Q: The target is the DUF4446 domain-containing protein from Caldisalinibacter kiritimatiensis.

Target sequence: MKNVKNELVNIKEYCKDIDSRLKLSVQKVGIIRYNAFDDMGSDLSFSIALLDENLNGVVISTIFGRNESNTYAKPIIEGKSKYNLSVEELQAIDKAKENGMSSRIATRVS

Starting minibinder: SKEYKKALKKLAKKAARQLIEEMKDDFSPEEIKKGLKHFRKAIESLTGEDLEEEFEEIYQEYLNQ

A: All structures and binding outcomes here are computed predictions, not measurements.

Q: If the binder adopts L8I/E22H, is that worth keeping?

A: No, predicted binding declines. In the binder's first helix, L8 rests on target L50, while I8 has no steady contact. H22 preserves the contact with target I31 and the backbone hydrogen bond to R33. Losing the L8 contact may matter, but neither swap is isolated.

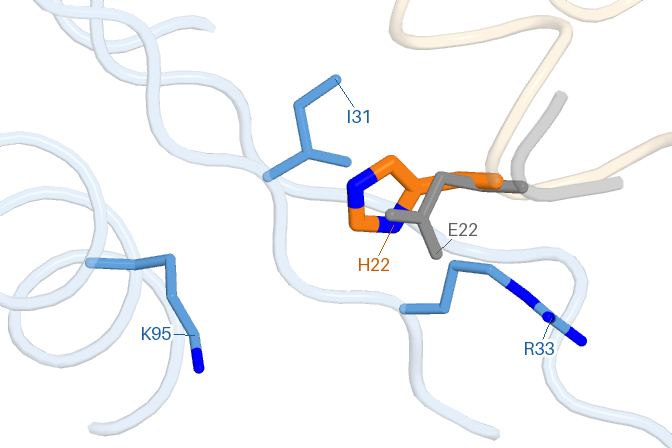
E22H beside target I31, R33 and K95, with the old side chain gray, the new one orange and target residues blue. Each close-up shows one of several predicted models, with close polar atoms joined by dashes; the discussion ignores those that don't recur across predictions.

Q: Would the L8F/L11E mutant bind better or worse than the running best?

A: Far worse, with no reliable bound arrangement predicted. Binder L8 and L11 both cover target L50, and L11 also meets V26, Q27 and V29. Burying a charge in this largely nonpolar patch is plausibly costly, though F8 could contribute.

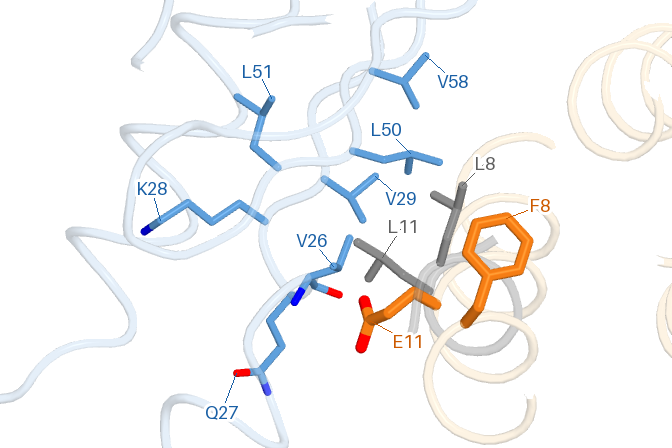
L8F/L11E overlaid on the earlier design's pose, near target Q27, V29 and L50.

Q: Suppose someone swaps in A7Y/F27Y. Is that an upgrade?

A: No, a large predicted downgrade, and the binder's placement becomes uncertain. Its A7 has no stable contact, while F27, in the loop between its helices, lies against target R33, S42, D43 and L44. Either tyrosine could be responsible.

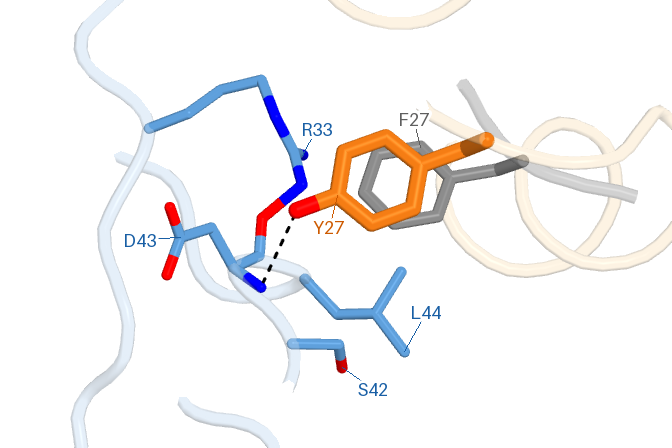
F27Y with target R33, S42, D43 and L44.

Q: Tell me whether A7W leaves binding better or worse.

A: Better, by prediction, so it becomes the running best. The tryptophan reaches target L24, L51, D52 and G57 and hydrogen-bonds to the L24 backbone. Its broad ring and NH group seem to exploit a site alanine cannot reach.

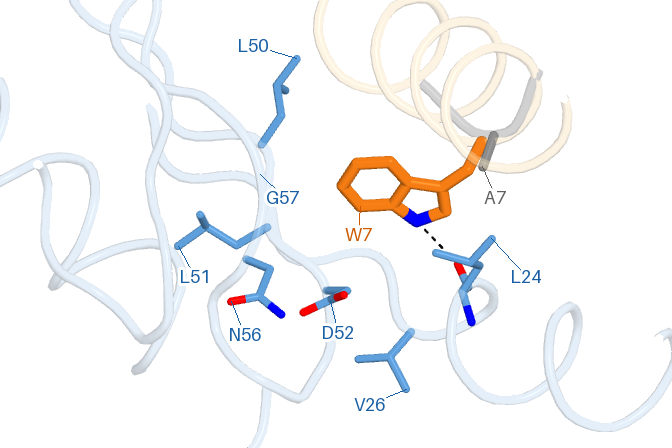
A7W among target L24, L51, D52 and G57.

Q: Would K14Q/I43Y be worth adopting?

A: No, predicted binding drops sharply. Binder Q14 still touches target V29 but loses the lysine's hydrogen bond to the Q27 backbone. In the binder's second helix, Y43 only grazes target I60, where isoleucine sits snugly. Both losses could matter.

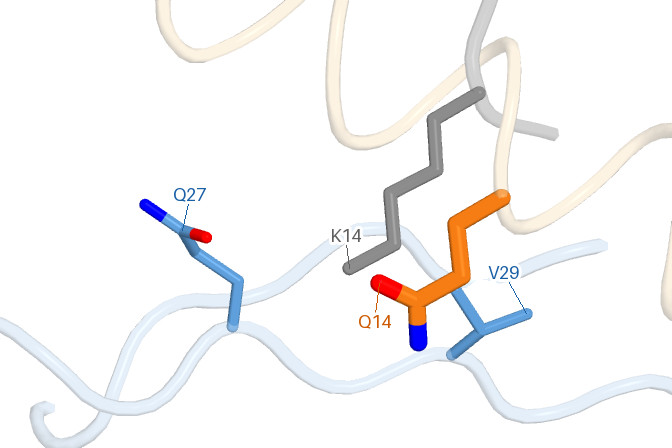
K14Q beside target Q27 and V29.

Q: Does the A15S mutant bind better or worse?

A: Worse, as modelled. Binder A15 nestles against target V29, whereas serine only brushes V29, I31, I48 and L50. Those greasy side chains offer a hydroxyl no partner, which probably explains the decline.

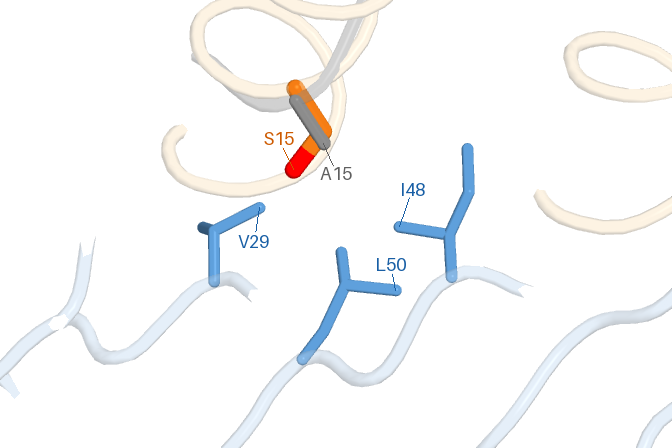
A15S near target V29, I48 and L50.

Q: Suppose we try E3M/F39Q. Is that an upgrade?

A: No, a major predicted downgrade, with no dependable docking position. Binder E3 only skims target L24, but F39 covers F46, I48, L50 and I60 on the target's strands. A polar amide on that hydrophobic surface is the likelier culprit, though it is not tested alone.

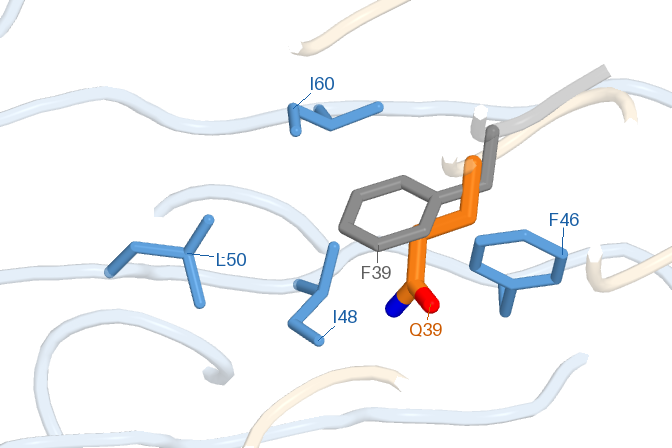
F39Q facing target F46, I48, L50 and I60.

Q: Tell me how F27Q/G35A compares with the running best.

A: It is predicted to bind better, and both swaps carry forward. Binder Q27 loosens its hold on target R33, S42, D43 and L44, but A35 settles onto target F46, and binder M23 gains contact with R33. Alanine also favors a helix more than glycine does, though the credit cannot be divided.

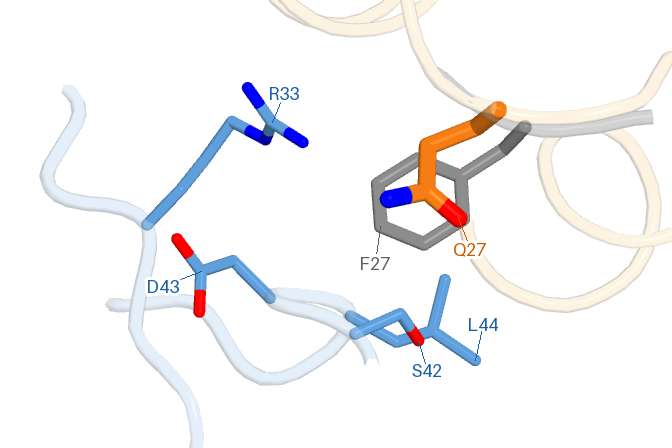
F27Q with target R33, S42, D43 and L44.

Q: If Y4E/A42L is adopted, is it worth keeping?

A: No, computed binding falls steeply. Binder position 4 loses its faint touch on target G57. L42 extends beyond target I60 to T71 and Y72, while binder H38 and L46 lose target S69 and V58, respectively. Leucine may be wedging the second helix away, although Y4E could also hurt.

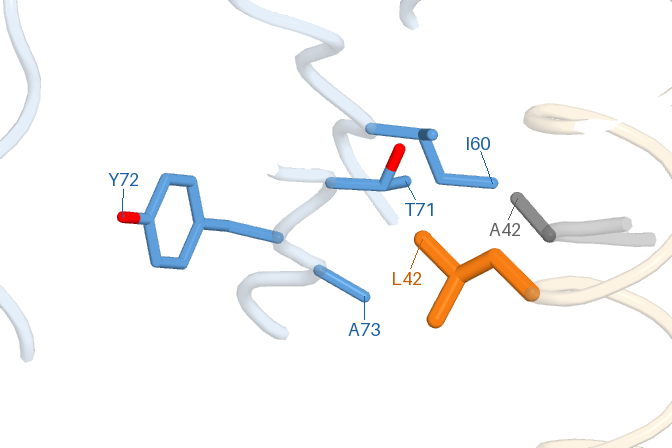
A42L near target I60, T71, Y72 and A73.

Q: Would K34L bind better or worse than the running best?

A: Neither; the prediction is about the same, so it is set aside. Both lysine and leucine at this second-helix position lean on target F64, suggesting that either hydrocarbon chain suffices.

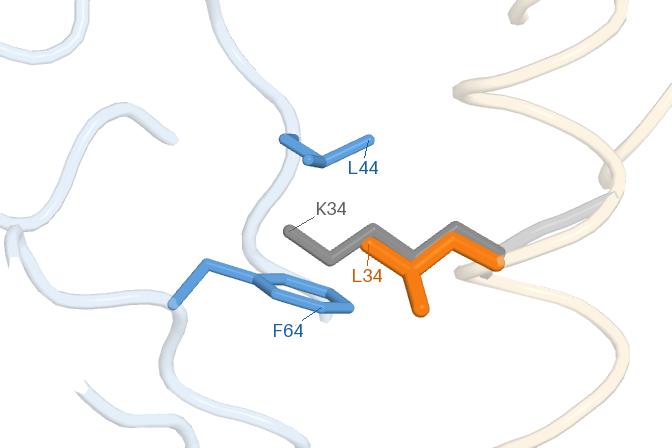
K34L beside target L44 and F64.

Q: Suppose the swaps are K10N/L11F. Is that an upgrade?

A: No, a large downgrade in the predictions. Binder N10 draws back from target Q27. F11 keeps target Q27, V29 and L50 and adds K28 and L51, yet binder L46 loses target V58. The extra contacts may reflect crowding.

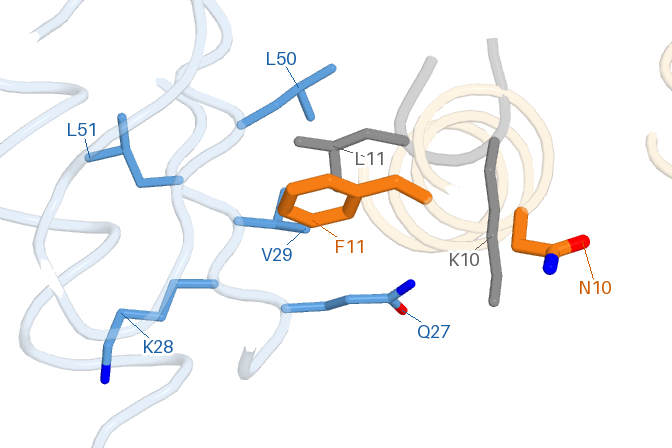
K10N/L11F near target Q27, V29, L50 and L51.

Q: Tell me whether K10N alone is better or worse.

A: Neither; predicted binding looks about equal, and the running best stands. The binder's contact with target Q27 fades at little apparent cost, which points to L11F as the previous mutant's main problem.

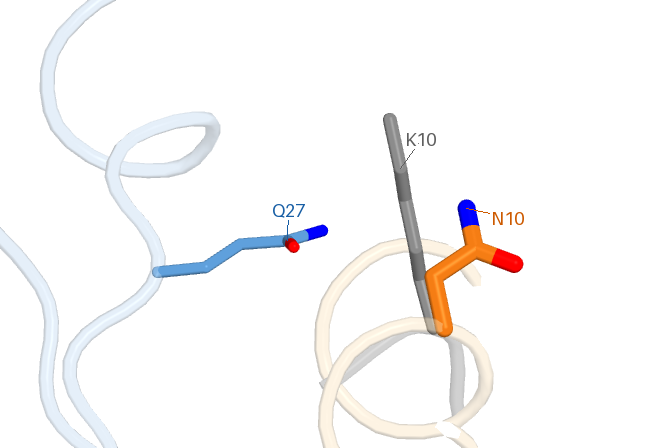
K10N beside target Q27.

Q: Would K10R/Q18S be worth keeping?

A: Not especially; predicted binding barely changes. Binder R10 and S18 have weaker contact with target Q27 and I31, respectively, while binder W7 gains target G57 and binder L19 gains target I48. Both swapped positions appear tolerant.

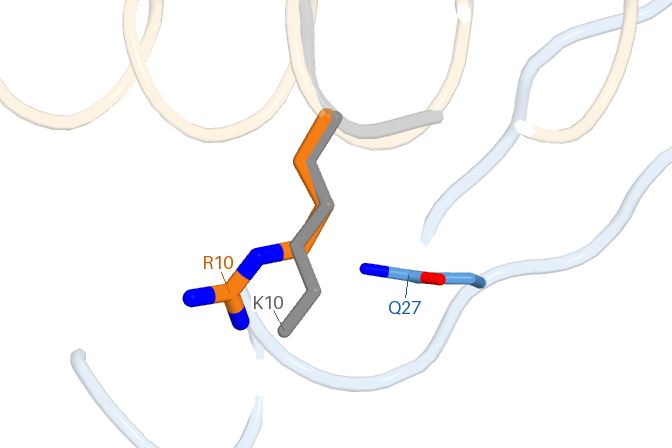
K10R beside target Q27.

Q: Does the E22Y/L46P mutant bind better or worse?

A: Far worse, as modelled. Binder Y22 keeps target I31 and the backbone hydrogen bond to R33, and also leans on R33. P46 gives up the leucine's hold on target V58 and A73. Proline may distort the second helix too, but the tyrosine cannot be cleared.

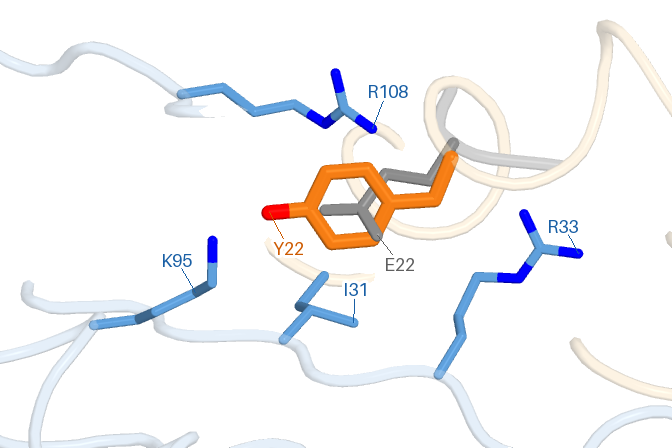
E22Y with target I31, R33, K95 and R108.

Q: Suppose someone introduces L8W/L11V. Is that an upgrade?

A: No, a predicted wash, so it is not kept. Binder position 8 shifts from target L50 to V58. The smaller V11 retains target Q27 and L50 but releases V29, and binder W7 loses its hydrogen bond to target L24. Gains and losses may cancel.

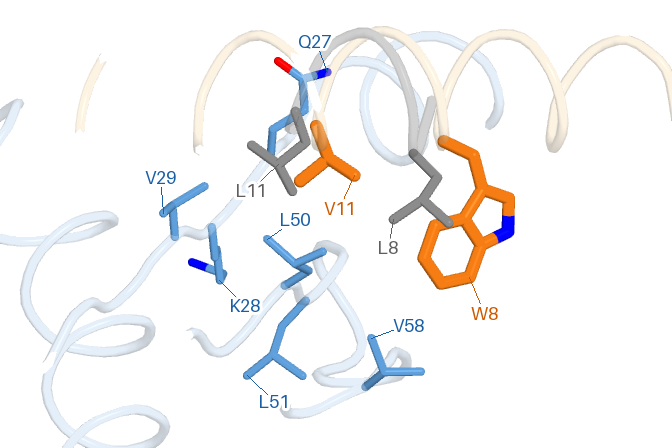
L8W/L11V near target Q27, V29, L50 and V58.

Q: Tell me whether K10E/E22W helps or hurts.

A: Predicted binding is much worse. Binder E10 hardly meets target Q27. W22 lies against target I31 and R33 and keeps the backbone hydrogen bond, but binder K14, Q18 and M23 lose target V29, I31 and R33, respectively. The ring may displace the first helix, though the charge reversal at position 10 could also matter.

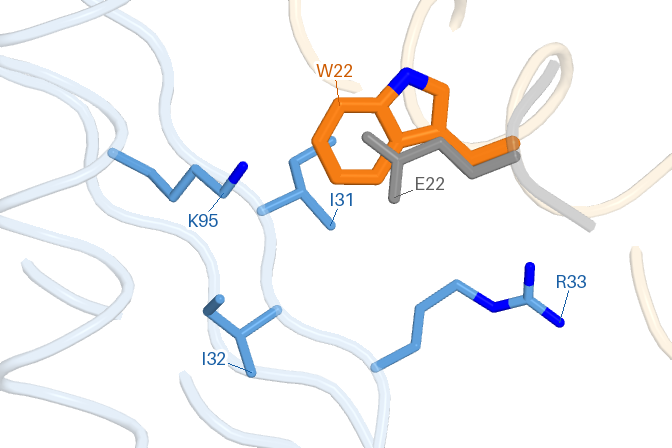
E22W with target I31, I32, R33 and K95.

Q: If L11A/K34L is adopted, is it worth keeping?

A: Yes, predicted binding improves, making this the running best. Binder L34 stays on target F64. A11 releases target V29 but keeps Q27 and L50, both of which binder W7 now reaches too. Since K34L alone is neutral, L11A probably drives the gain, perhaps by making room for the tryptophan.

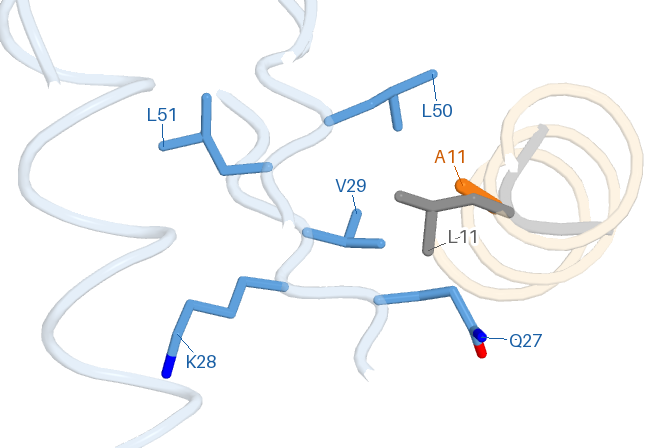
L11A near target Q27, V29, L50 and L51.

Q: Would E22Q bind better or worse than the running best?

A: About the same by prediction, so the glutamate stays. Glutamine preserves the contact with target I31 and the backbone hydrogen bond to R33, although binder Q18 loses I31. The negative charge seems dispensable here.

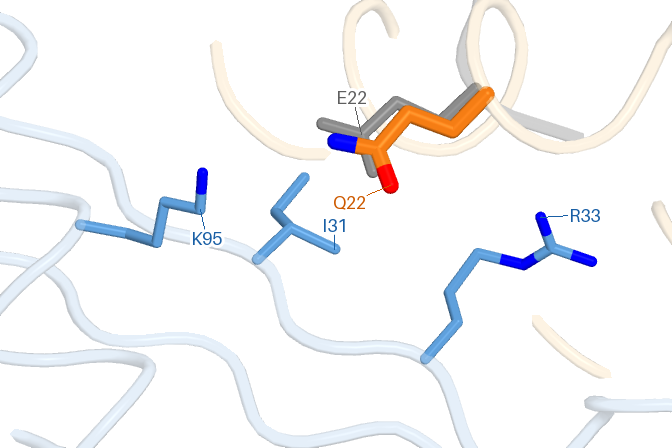
E22Q with target I31, R33 and K95.

Q: Suppose the swap is F39W. Is that an upgrade?

A: No, more of a wash in the predictions, and it is not adopted. Tryptophan keeps target F46, I48 and I60 and adds L50, but binder A35, I43 and L46 lose target F46, I60 and V58, respectively. The larger ring seems to gain at its neighbors' expense.

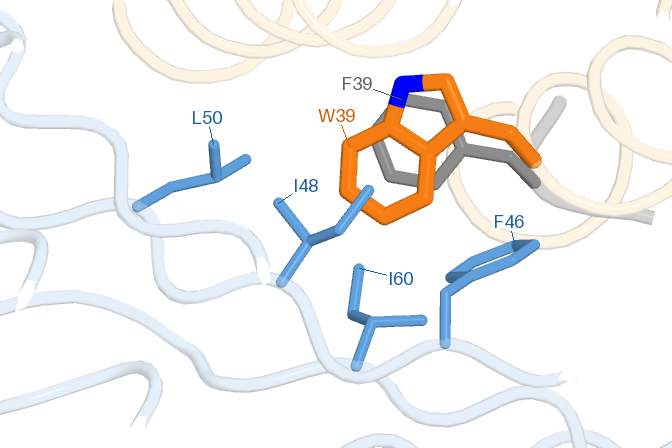
F39W facing target F46, I48, L50 and I60.

Q: Which design is best overall?

A: The one carrying A7W/L11A/F27Q/K34L/G35A. It is predicted to bind far better than the start, with a confidently modelled interface.

Final sequence: SKEYKKWLKKAAKKAARQLIEEMKDDQSPEEIKLALKHFRKAIESLTGEDLEEEFEEIYQEYLNQ

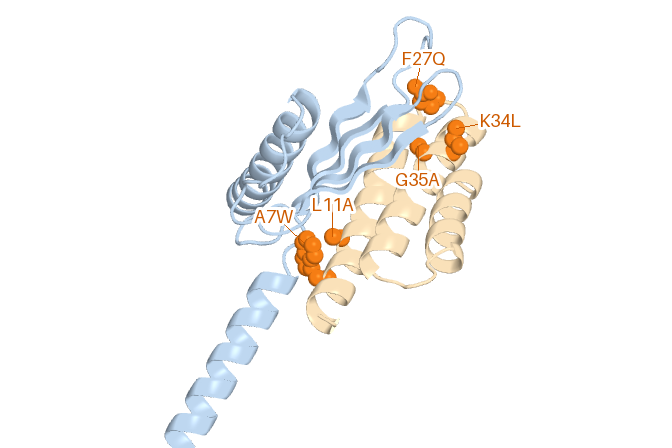
The final complex, with the target pale blue, the binder pale orange and side chains that differ from the start as orange spheres.

Q: What does this target want from a binder?

A: The predictions favor two helices covering the hydrophobic face of its strands, with large and small side chains carefully placed.

On the binder's first helix, they favor W7 reaching target L24, L50 and L51 and hydrogen-bonding to the nearby backbone, with a small residue at 11 and alanine at 15 against target V29. On the second, they favor an aromatic at 39 over target F46, I48 and I60, flanked by nonpolar A35, A42, I43 and L46, though these flanking positions are never changed alone.

Polar contacts complete the modelled interface: binder K14 bonds to the target's Q27 backbone, binder H38 to target S69, and binder D26 forms a salt bridge with target R33. Binder position 22 accepts glutamate or glutamine, and positions 10, 18 and 34 show some latitude.

The clearest things to avoid are serine at binder position 15 and phenylalanine at 11. Paired swaps also argue, less firmly, against charge at 11, a polar residue at 39, bulk at 22, 42 or 43, and proline at 46. The predictions favor side chains that fit without displacing their neighbors' contacts.